# Reading a nanobody interface with PhoB

The target was the phosphate regulon transcriptional regulatory protein PhoB from Nitrospira sp., possibly a single domain of it: MDLTCHEVLVNGHAVDLTPREFQILKQFLESPRRVFSRQEMFNRVWGEGYALEEHALDVHIHSLRQKIEQNPASPTCLLTVRGVGYKLRG

The starting binder was a nanobody (VHH): QVQLQESGGGLVQPGGSLRLSCAASGSIDDFNALGWYRQAPGKQREQVATIFIIGIRIYADSVKGRFTISRDNAKNTVYLQMNSLKPEDTAVYYCNAKDYRNYSRNGQSWGQGTQVTVSS

Backbone model:
């Protein structure tokens, strides 16, 4: 959808997201509390037919946490569900 | 379904300000996203500003730095403060409330719209 023409604010501060980070964040925002596996999120953002790169999503999650979490080392918004994947607190 | 009613539109000169209000008939706490869209004559409806339940705000680039969305949960009201208005901001402005966890069309509500006209 409109992935490159938006300003994102977190706690009143503008946050510079890459197009990929914005795509990932949008998936979470549109499905609050849903747990996405790495494969599921990868398919939604990179598209089906691409091989899963095991660390690609984790790198982007780490980067998103640096930008949207108050304390990235202790996330309260973008959460890991151990053994399953990631979710956004809704 | 929550009912949404916009107010605060009108005629204003370029550089002026308006504050739009969107009163909801029920609690807005249950919606994941509350926002403003606009539609100019002959154009598609476009997103202007959205505030998500976790406090993230997303604005169209065309209104960046000029418009501010806010909410008052106690009053079940969403606001759009519109500063430094330009003729290009002329449109009907619609309030929208979405519950993304309910993917049926019943998870989304629209107001009837309020006209904003920016003209010298």

The site combined a strand, a helix and nearby loops. The binder's CDR2 paired its backbone with target Glu7 and Leu9 and laid nonpolar side chains on target Phe22, Leu25, Leu29 and Leu88. CDR1 and CDR3 met the target's Glu30, Pro32 and Arg33. Residues are numbered sequentially along each chain, not by an antibody scheme.

The structures, and the effect of each sequence change, were computed rather than measured. Each round modified the current lead, which was replaced only when a variant was predicted to improve on it.

## CDR2 and the target's strand

Round 1 tried Ile54Thr, which was predicted to be harmful. The binder's Ile54 had rested on target Leu29 and Leu88, and with threonine there the model could not place the binder reliably. Threonine is branched like isoleucine but smaller, with a hydroxyl that the leucine side chains cannot satisfy, so the position probably needed a nonpolar group.

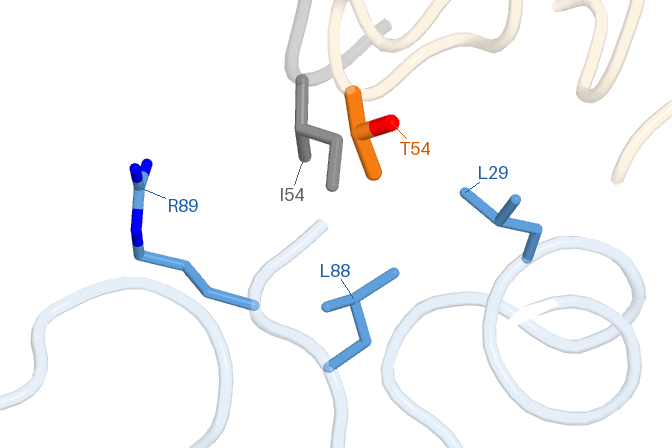
Ile54Thr is shown beside target Leu29, Leu88 and Arg89, with the old side chain gray, the new one orange and target residues blue. These views use one predicted model apiece and draw its polar contacts as dashes; some don't hold up in repeat predictions, and the text doesn't count them.

In round 2, Ile53Lys/Arg57Ile/Arg105Gly/Asn106Thr was expected to give a stronger binder and became the current lead. Binder position 57 kept its backbone hydrogen bond to target Leu9, while position 53 gave up its contact with target Gly90. Positions 105 and 106 had no lasting contact before or after. Elsewhere, the binder's Gly55 gained a backbone bond to target Asn11 and its Tyr59 settled against target Glu7, although its Arg101 left target Pro32. More extensive strand pairing may have helped, but no single substitution could be credited.

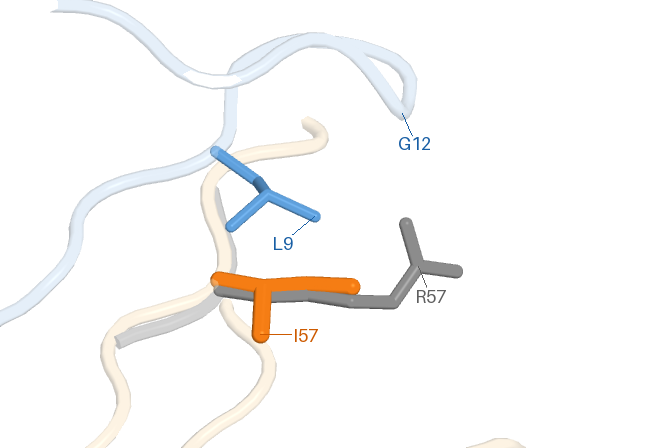
Arg57Ile is shown with target Leu9 and Gly12.

Tyr59Asn, in round 3, was predicted to stabilize the complex and was carried forward. The tyrosine had lain against target Glu7 and Leu9. Asparagine kept the backbone bond to Glu7 and added a further hydrogen bond to that residue, a suitable role for a small amide. The binder's Ile57 now packed against Leu9, while its Gly55 lost the bond to target Asn11. The new polar contact and the repacking plausibly outweighed that loss.

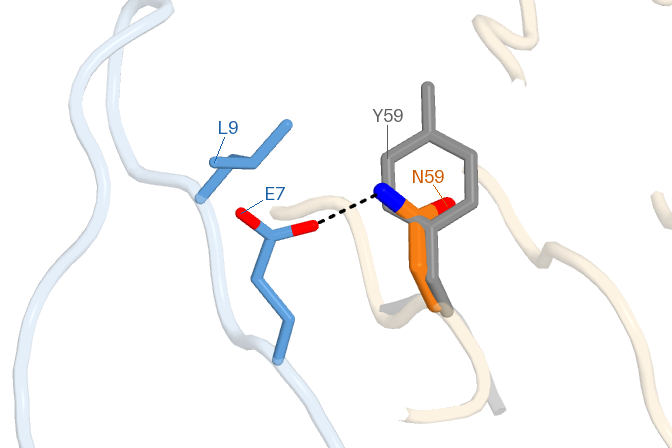
Tyr59Asn is shown with target Glu7 and Leu9.

## CDR1, the strand pairing and CDR3

Round 4 made the CDR1 substitution Asn32Asp, a predicted gain that entered the current lead. Aspartate preserved the asparagine's contact with target Pro32 and added a salt bridge to target Arg33. Since the two side chains are nearly the same shape, the negative charge was the likely source of the benefit.

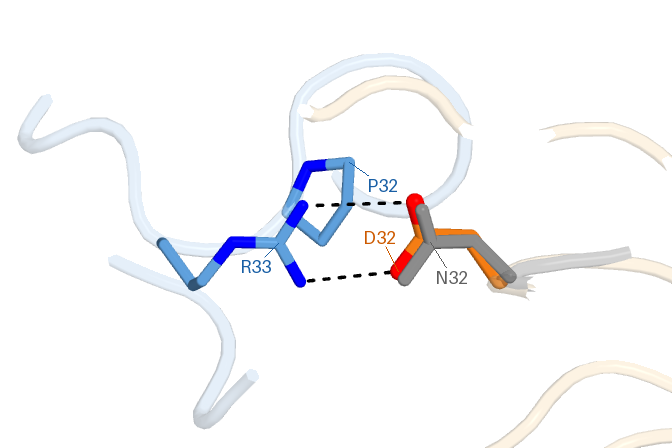
Asn32Asp is shown with target Pro32 and Arg33.

Round 5 restored the tyrosine with Asn59Tyr, and the variant was expected to be a weaker binder. The ring returned to target Glu7 and Leu9, but the extra hydrogen bond to Glu7 disappeared, as did the contact between binder Ile57 and Leu9. This mirrored round 3, suggesting that in this pose Leu9 was better served by Ile57.

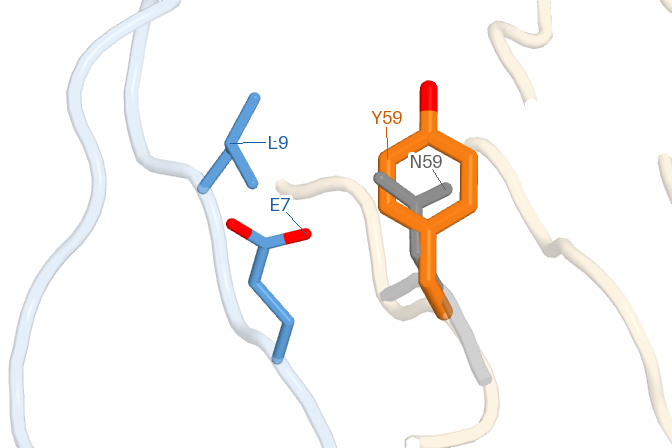
Asn59Tyr is shown with target Glu7 and Leu9.

Ser104Asp, in round 6, was predicted to be harmless but no improvement, so the current lead stood. Neither side chain at this CDR3 position held a contact with the target, which left the new charge without an evident partner.

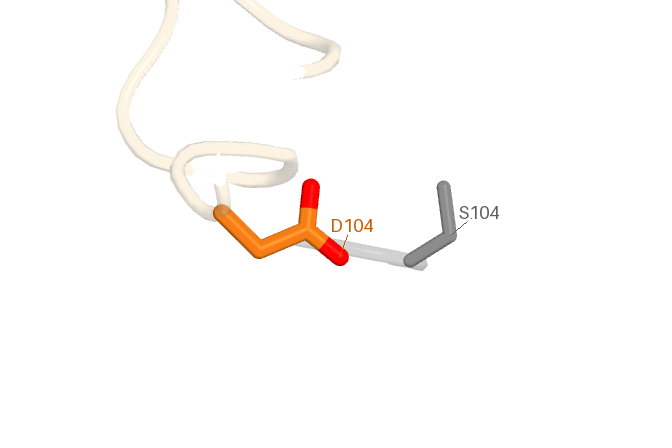
Ser104Asp is shown with the old binder laid onto the new pose and no target residue near enough to draw.

Round 7 combined Ile58Leu/Asn59Tyr/Ser104Gly/Gly105Ser, for a predicted loss. At binder position 58, leucine stayed on target Phe22 but traded target His6 for Val8. Tyr59 again lacked the extra bond to target Glu7, and binder Ile57 came off target Leu9, although binder Gly55 regained its bond to target Asn11. Positions 104 and 105 stayed out of contact. Because Asn59Tyr was unfavorable by itself, the result said little about the leucine.

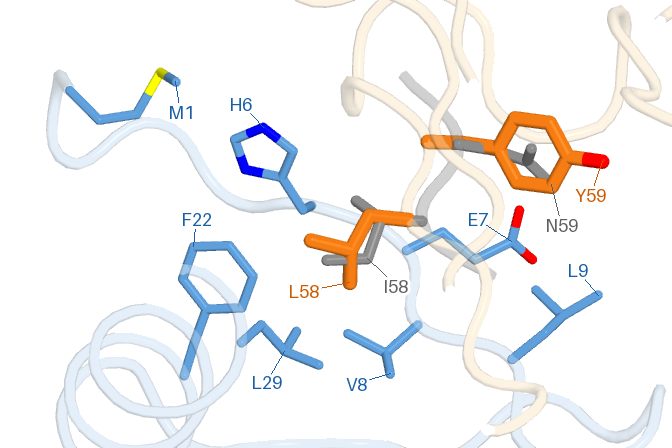
Ile58Leu and Asn59Tyr are shown with target Met1, His6, Glu7, Val8, Leu9, Phe22 and Leu29.

Asn102Gly followed in round 8 and made no predicted difference. This CDR3 residue had no stable target contact in either form, so removing its side chain apparently cost nothing.

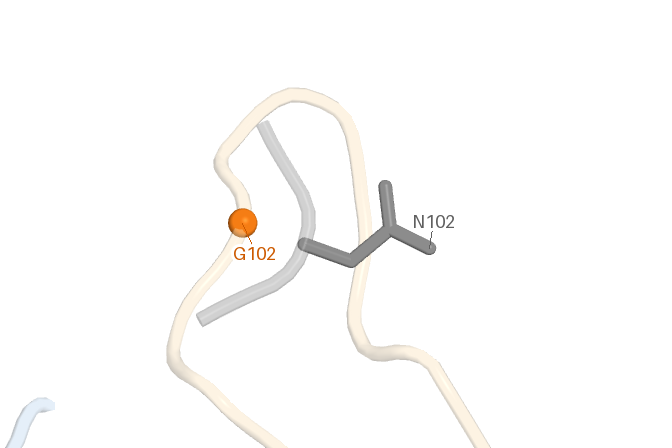
Asn102Gly is shown, with no target residue close enough to include.

## The nonpolar patch and the Arg33 loop

In round 9, Ile57Val was predicted to be tolerated, without displacing the current lead. Valine retained both the backbone bond to target Leu9 and the packing against it. Both residues are beta-branched and suit a strand, and isoleucine's extra carbon seemed dispensable.

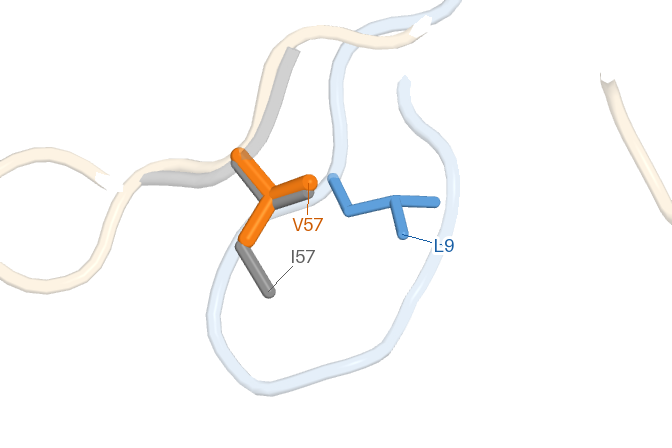
Ile57Val is shown with target Leu9.

Round 10 tested Arg101Lys, with an essentially unchanged prediction. The binder's arginine had sat near target Arg33, pairing like charges. Lysine, also positive, only grazed that residue, and binder Tyr100 gained a backbone hydrogen bond to it. These adjustments brought no evident net benefit.

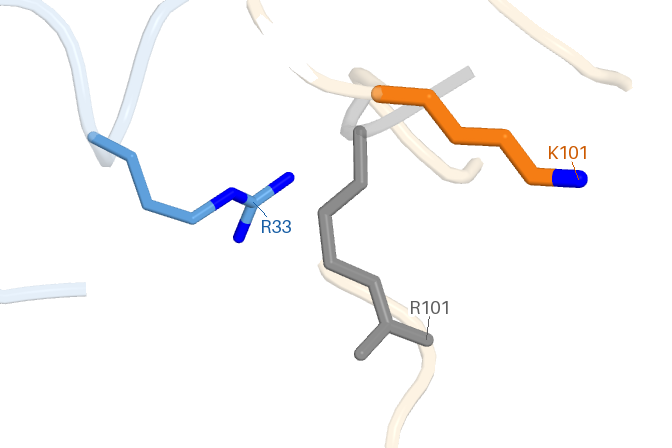
Arg101Lys is shown with target Arg33.

Asp32Glu/Ile56Arg/Ile57Met/Arg101Glu, in round 11, was predicted to be severely damaging. No reliable pose emerged, so the new contacts could not be read. In the current lead, binder Asp32 had bridged to target Arg33, with binder Arg101 nearby, while binder Ile56 lay on target Leu25 and Leu29 and binder Ile57 on target Leu9. Putting a charged arginine against leucines was a plausible culprit, but it was not tested alone.

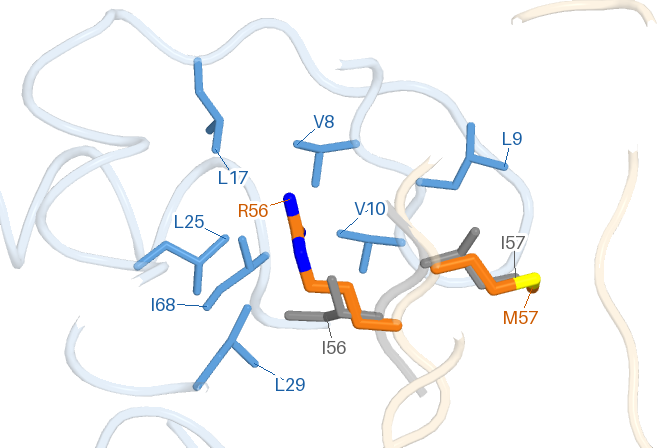
Ile56Arg and Ile57Met are shown with the variant laid onto the earlier design's pose, among target Val8, Leu9, Val10, Leu17, Leu25, Leu29 and Ile68.

Round 12 introduced Ile54Pro/Ile58Phe/Tyr100Asn, which was expected to be a much weaker binder. Proline at binder position 54 left target Leu29 and Leu88 and only brushed Cys77. Asn100 kept the tyrosine's contact with target Pro32 but not with Glu30. Phe58 spread beyond target His6 and Phe22 to Val8, Leu25, Lys26 and Leu29. Broader contact there did not rescue the design, and although the loss at position 54 echoed round 1, the blame could not be apportioned.

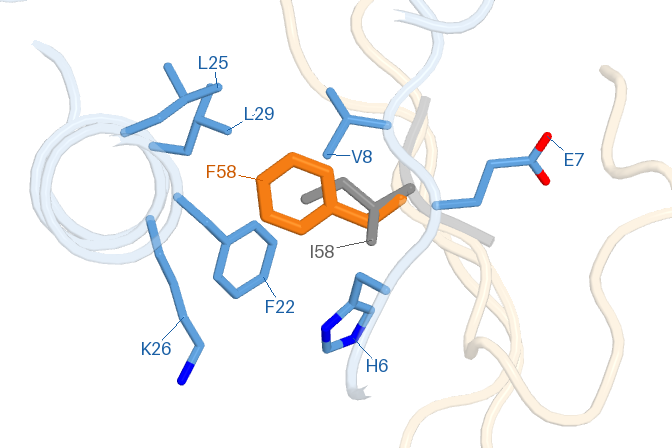
Ile58Phe is shown with target His6, Glu7, Val8, Phe22, Leu25, Lys26 and Leu29.

With Arg101Trp, round 13 gave neither a predicted gain nor a loss. Tryptophan removed the positive charge beside target Arg33 but hardly reached that residue, suggesting that the apparent repulsion had cost little.

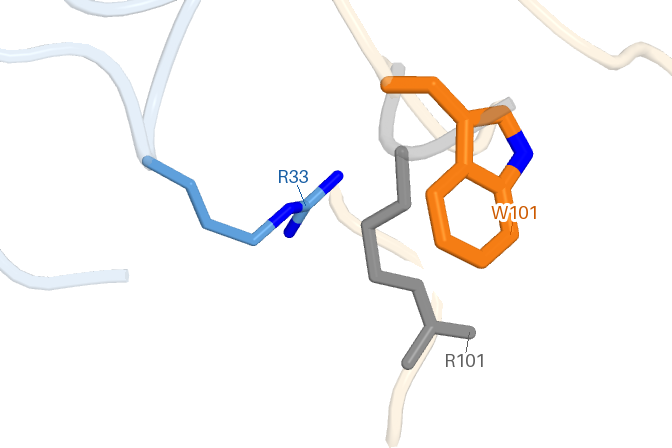
Arg101Trp is shown with target Arg33.

Round 14 brought Phe52Arg/Ile54Val/Gly55Pro/Tyr100Phe, predicted to destabilize the complex. Binder Arg52 still lay on target Leu29, now setting a charged residue against a nonpolar one. Val54 kept target Leu88 but exchanged Leu29 for Cys77. Where glycine had skimmed target Leu9, Pro55 packed on target Asn11 and Cys77 and made a backbone bond to Asn11. Phe100 held target Pro32 but lost Glu30.

The neighbors changed too: binder Ile56 left target Leu25, binder Ile58 moved from target Phe22 to Val8 and Leu29, and binder Lys53 approached the like-charged target Arg33. Disturbed nonpolar packing was a reasonable explanation, though no substitution was isolated.

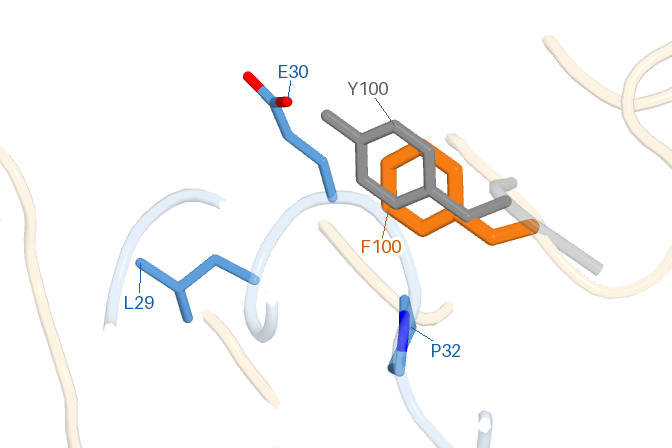
Tyr100Phe is shown with target Leu29, Glu30 and Pro32.

Arg101Glu came alone in round 15 and was predicted to be neutral. Glutamate replaced the like-charge pairing with packing and a salt bridge to target Arg33, so the contacts did not explain the lack of improvement. Arginine, lysine, tryptophan and glutamate had all fared alike here, which also made Arg101Glu an unlikely sole cause of the loss in round 11.

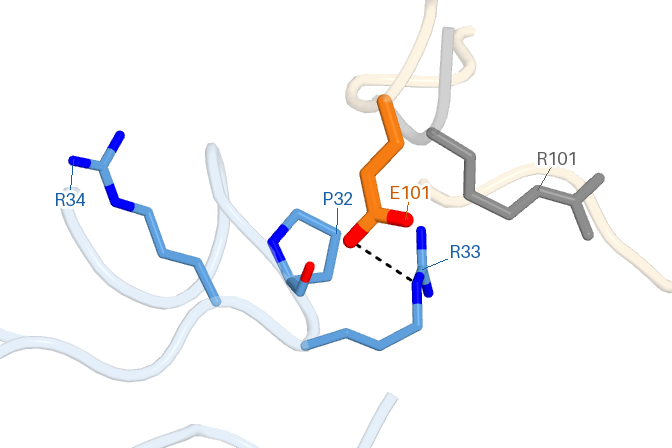
Arg101Glu is shown with target Pro32, Arg33 and Arg34.

## CDR2 against the helix and strand

In round 16, Phe52Ala was predicted to be harmful. The binder's phenylalanine had covered target Leu29, which alanine could scarcely reach, and binder Ile56 also lost target Leu25. In this pose, the ring seemed both to supply contact and to support its neighbor.

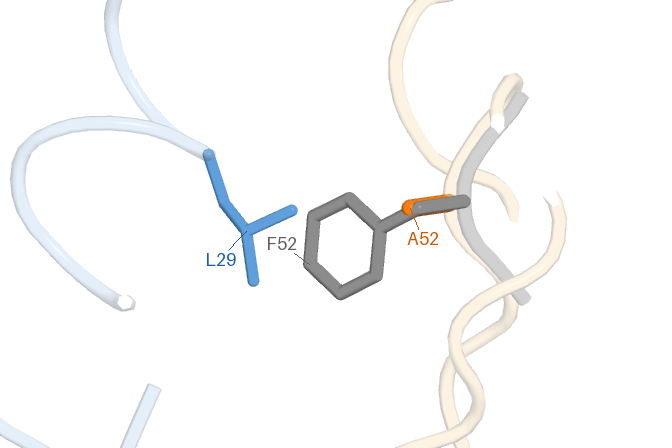
Phe52Ala is shown with target Leu29.

Round 17 joined Asp29Ser/Asp30Ser/Asn59Tyr, and weaker binding was predicted. The two CDR1 positions made no persistent target contact as aspartate or serine. Tyr59 repeated its earlier pattern, packing on target Glu7 and Leu9 at the expense of the extra hydrogen bond and binder Ile57's contact with Leu9. That could account for the result without the serines.

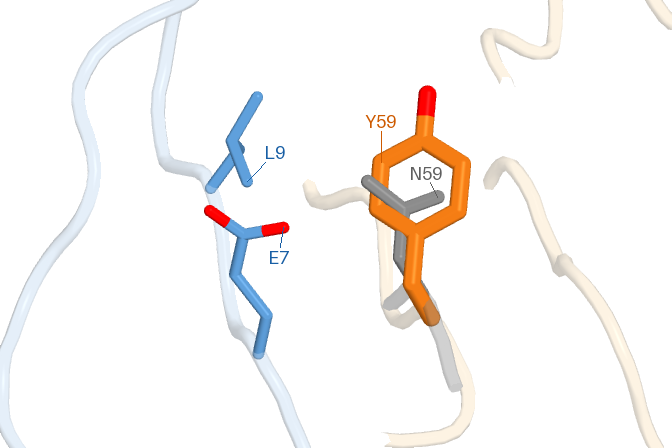
Asn59Tyr is shown with target Glu7 and Leu9.

Ile58Ser, in round 18, was a predicted loss. The binder's isoleucine had packed against target His6 and Phe22, whereas serine offered only a hydrogen bond to His6. A small polar group was apparently a poor trade for nonpolar contact with those rings.

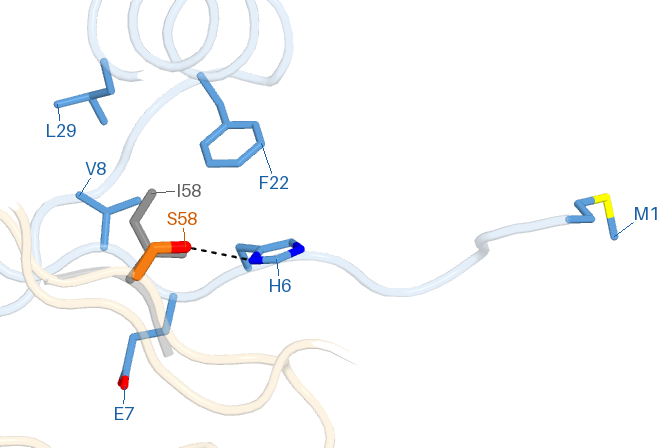
Ile58Ser is shown with target Met1, His6, Glu7, Val8, Phe22 and Leu29.

Round 19 combined Asp29Ser/Phe52Ala/Asn59Tyr, which was predicted to be advantageous and became the current lead. Binder Ser29, like the aspartate, stayed out of contact, Ala52 only grazed target Leu29, and Tyr59 kept just the backbone bond to target Glu7. The whole pose shifted, however. The framework residue Tyr37 now packed against and hydrogen-bonded to target Glu30, and binder Asp32 packed against target Arg33. In exchange, binder Ile54 left target Leu29, binder Ile58 left target His6, and binder Asp61 lost its backbone bond to target Cys5.

Phe52Ala and Asn59Tyr had each been unfavorable alone, so the gain probably came from the combination permitting a different fit. Contacts learned in one pose need not hold in another.

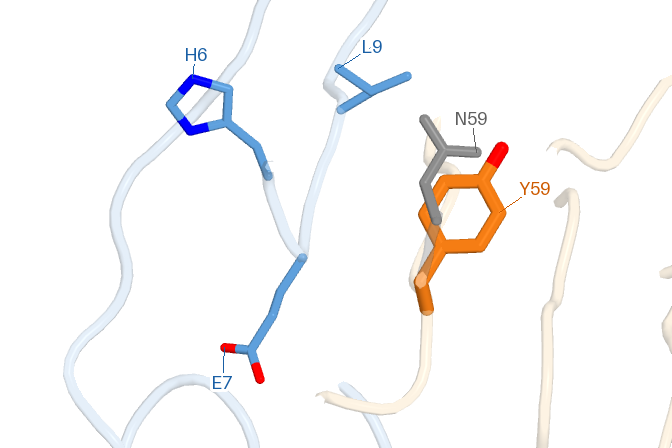
Asn59Tyr is shown with target His6, Glu7 and Leu9.

## The complex as a whole

The round 19 design was the best overall, with a confidently modelled interface and a large predicted gain over the start. It carried Asp29Ser/Asn32Asp/Phe52Ala/Ile53Lys/Arg57Ile/Arg105Gly/Asn106Thr, with position 59 back at tyrosine.

Its sequence was: QVQLQESGGGLVQPGGSLRLSCAASGSISDFDALGWYRQAPGKQREQVATIAKIGIIIYADSVKGRFTISRDNAKNTVYLQMNSLKPEDTAVYYCNAKDYRNYSGTGQSWGQGTQVTVSS

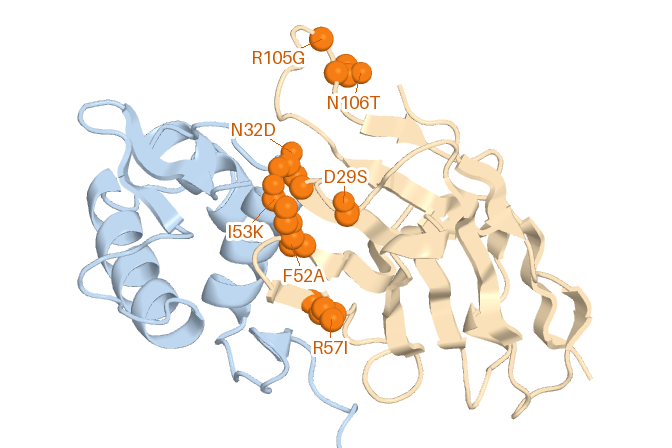
The final complex is shown with the target pale blue, the binder pale orange and side chains that differ from the start as orange spheres.

## What this target asks of a binder

The predictions favored a CDR2 that paired with the target's backbone, with binder positions 55, 57 and 59 bonding to Asn11, Leu9 and Glu7. Isoleucine or valine suited position 57. They also favored nonpolar side chains on the adjoining patch: in the final complex, binder Ile54 met target Cys77, Leu88 and Arg89, Ile56 met target Leu25, and Ile58 met target Val8, Phe22, Lys26 and Leu29. Small polar residues at 54 or 58 were to be avoided, and probably proline at 54 and arginine at 56, though those appeared only in combinations.

At the charged edge, the predictions favored aspartate at binder position 32, facing target Arg33. The final pose also engaged target Glu30 through binder Tyr37 and a salt bridge from binder Lys98, while binder Tyr100 rested on target Pro32. Substitutions at binder positions 101, 102 and 104 offered little on their own.

Binder positions 52 and 59 were best chosen together. The earlier pose favored phenylalanine with asparagine, while the shifted pose accommodated alanine with tyrosine, alongside Ser29. Making either of those two changes alone was predicted to weaken binding.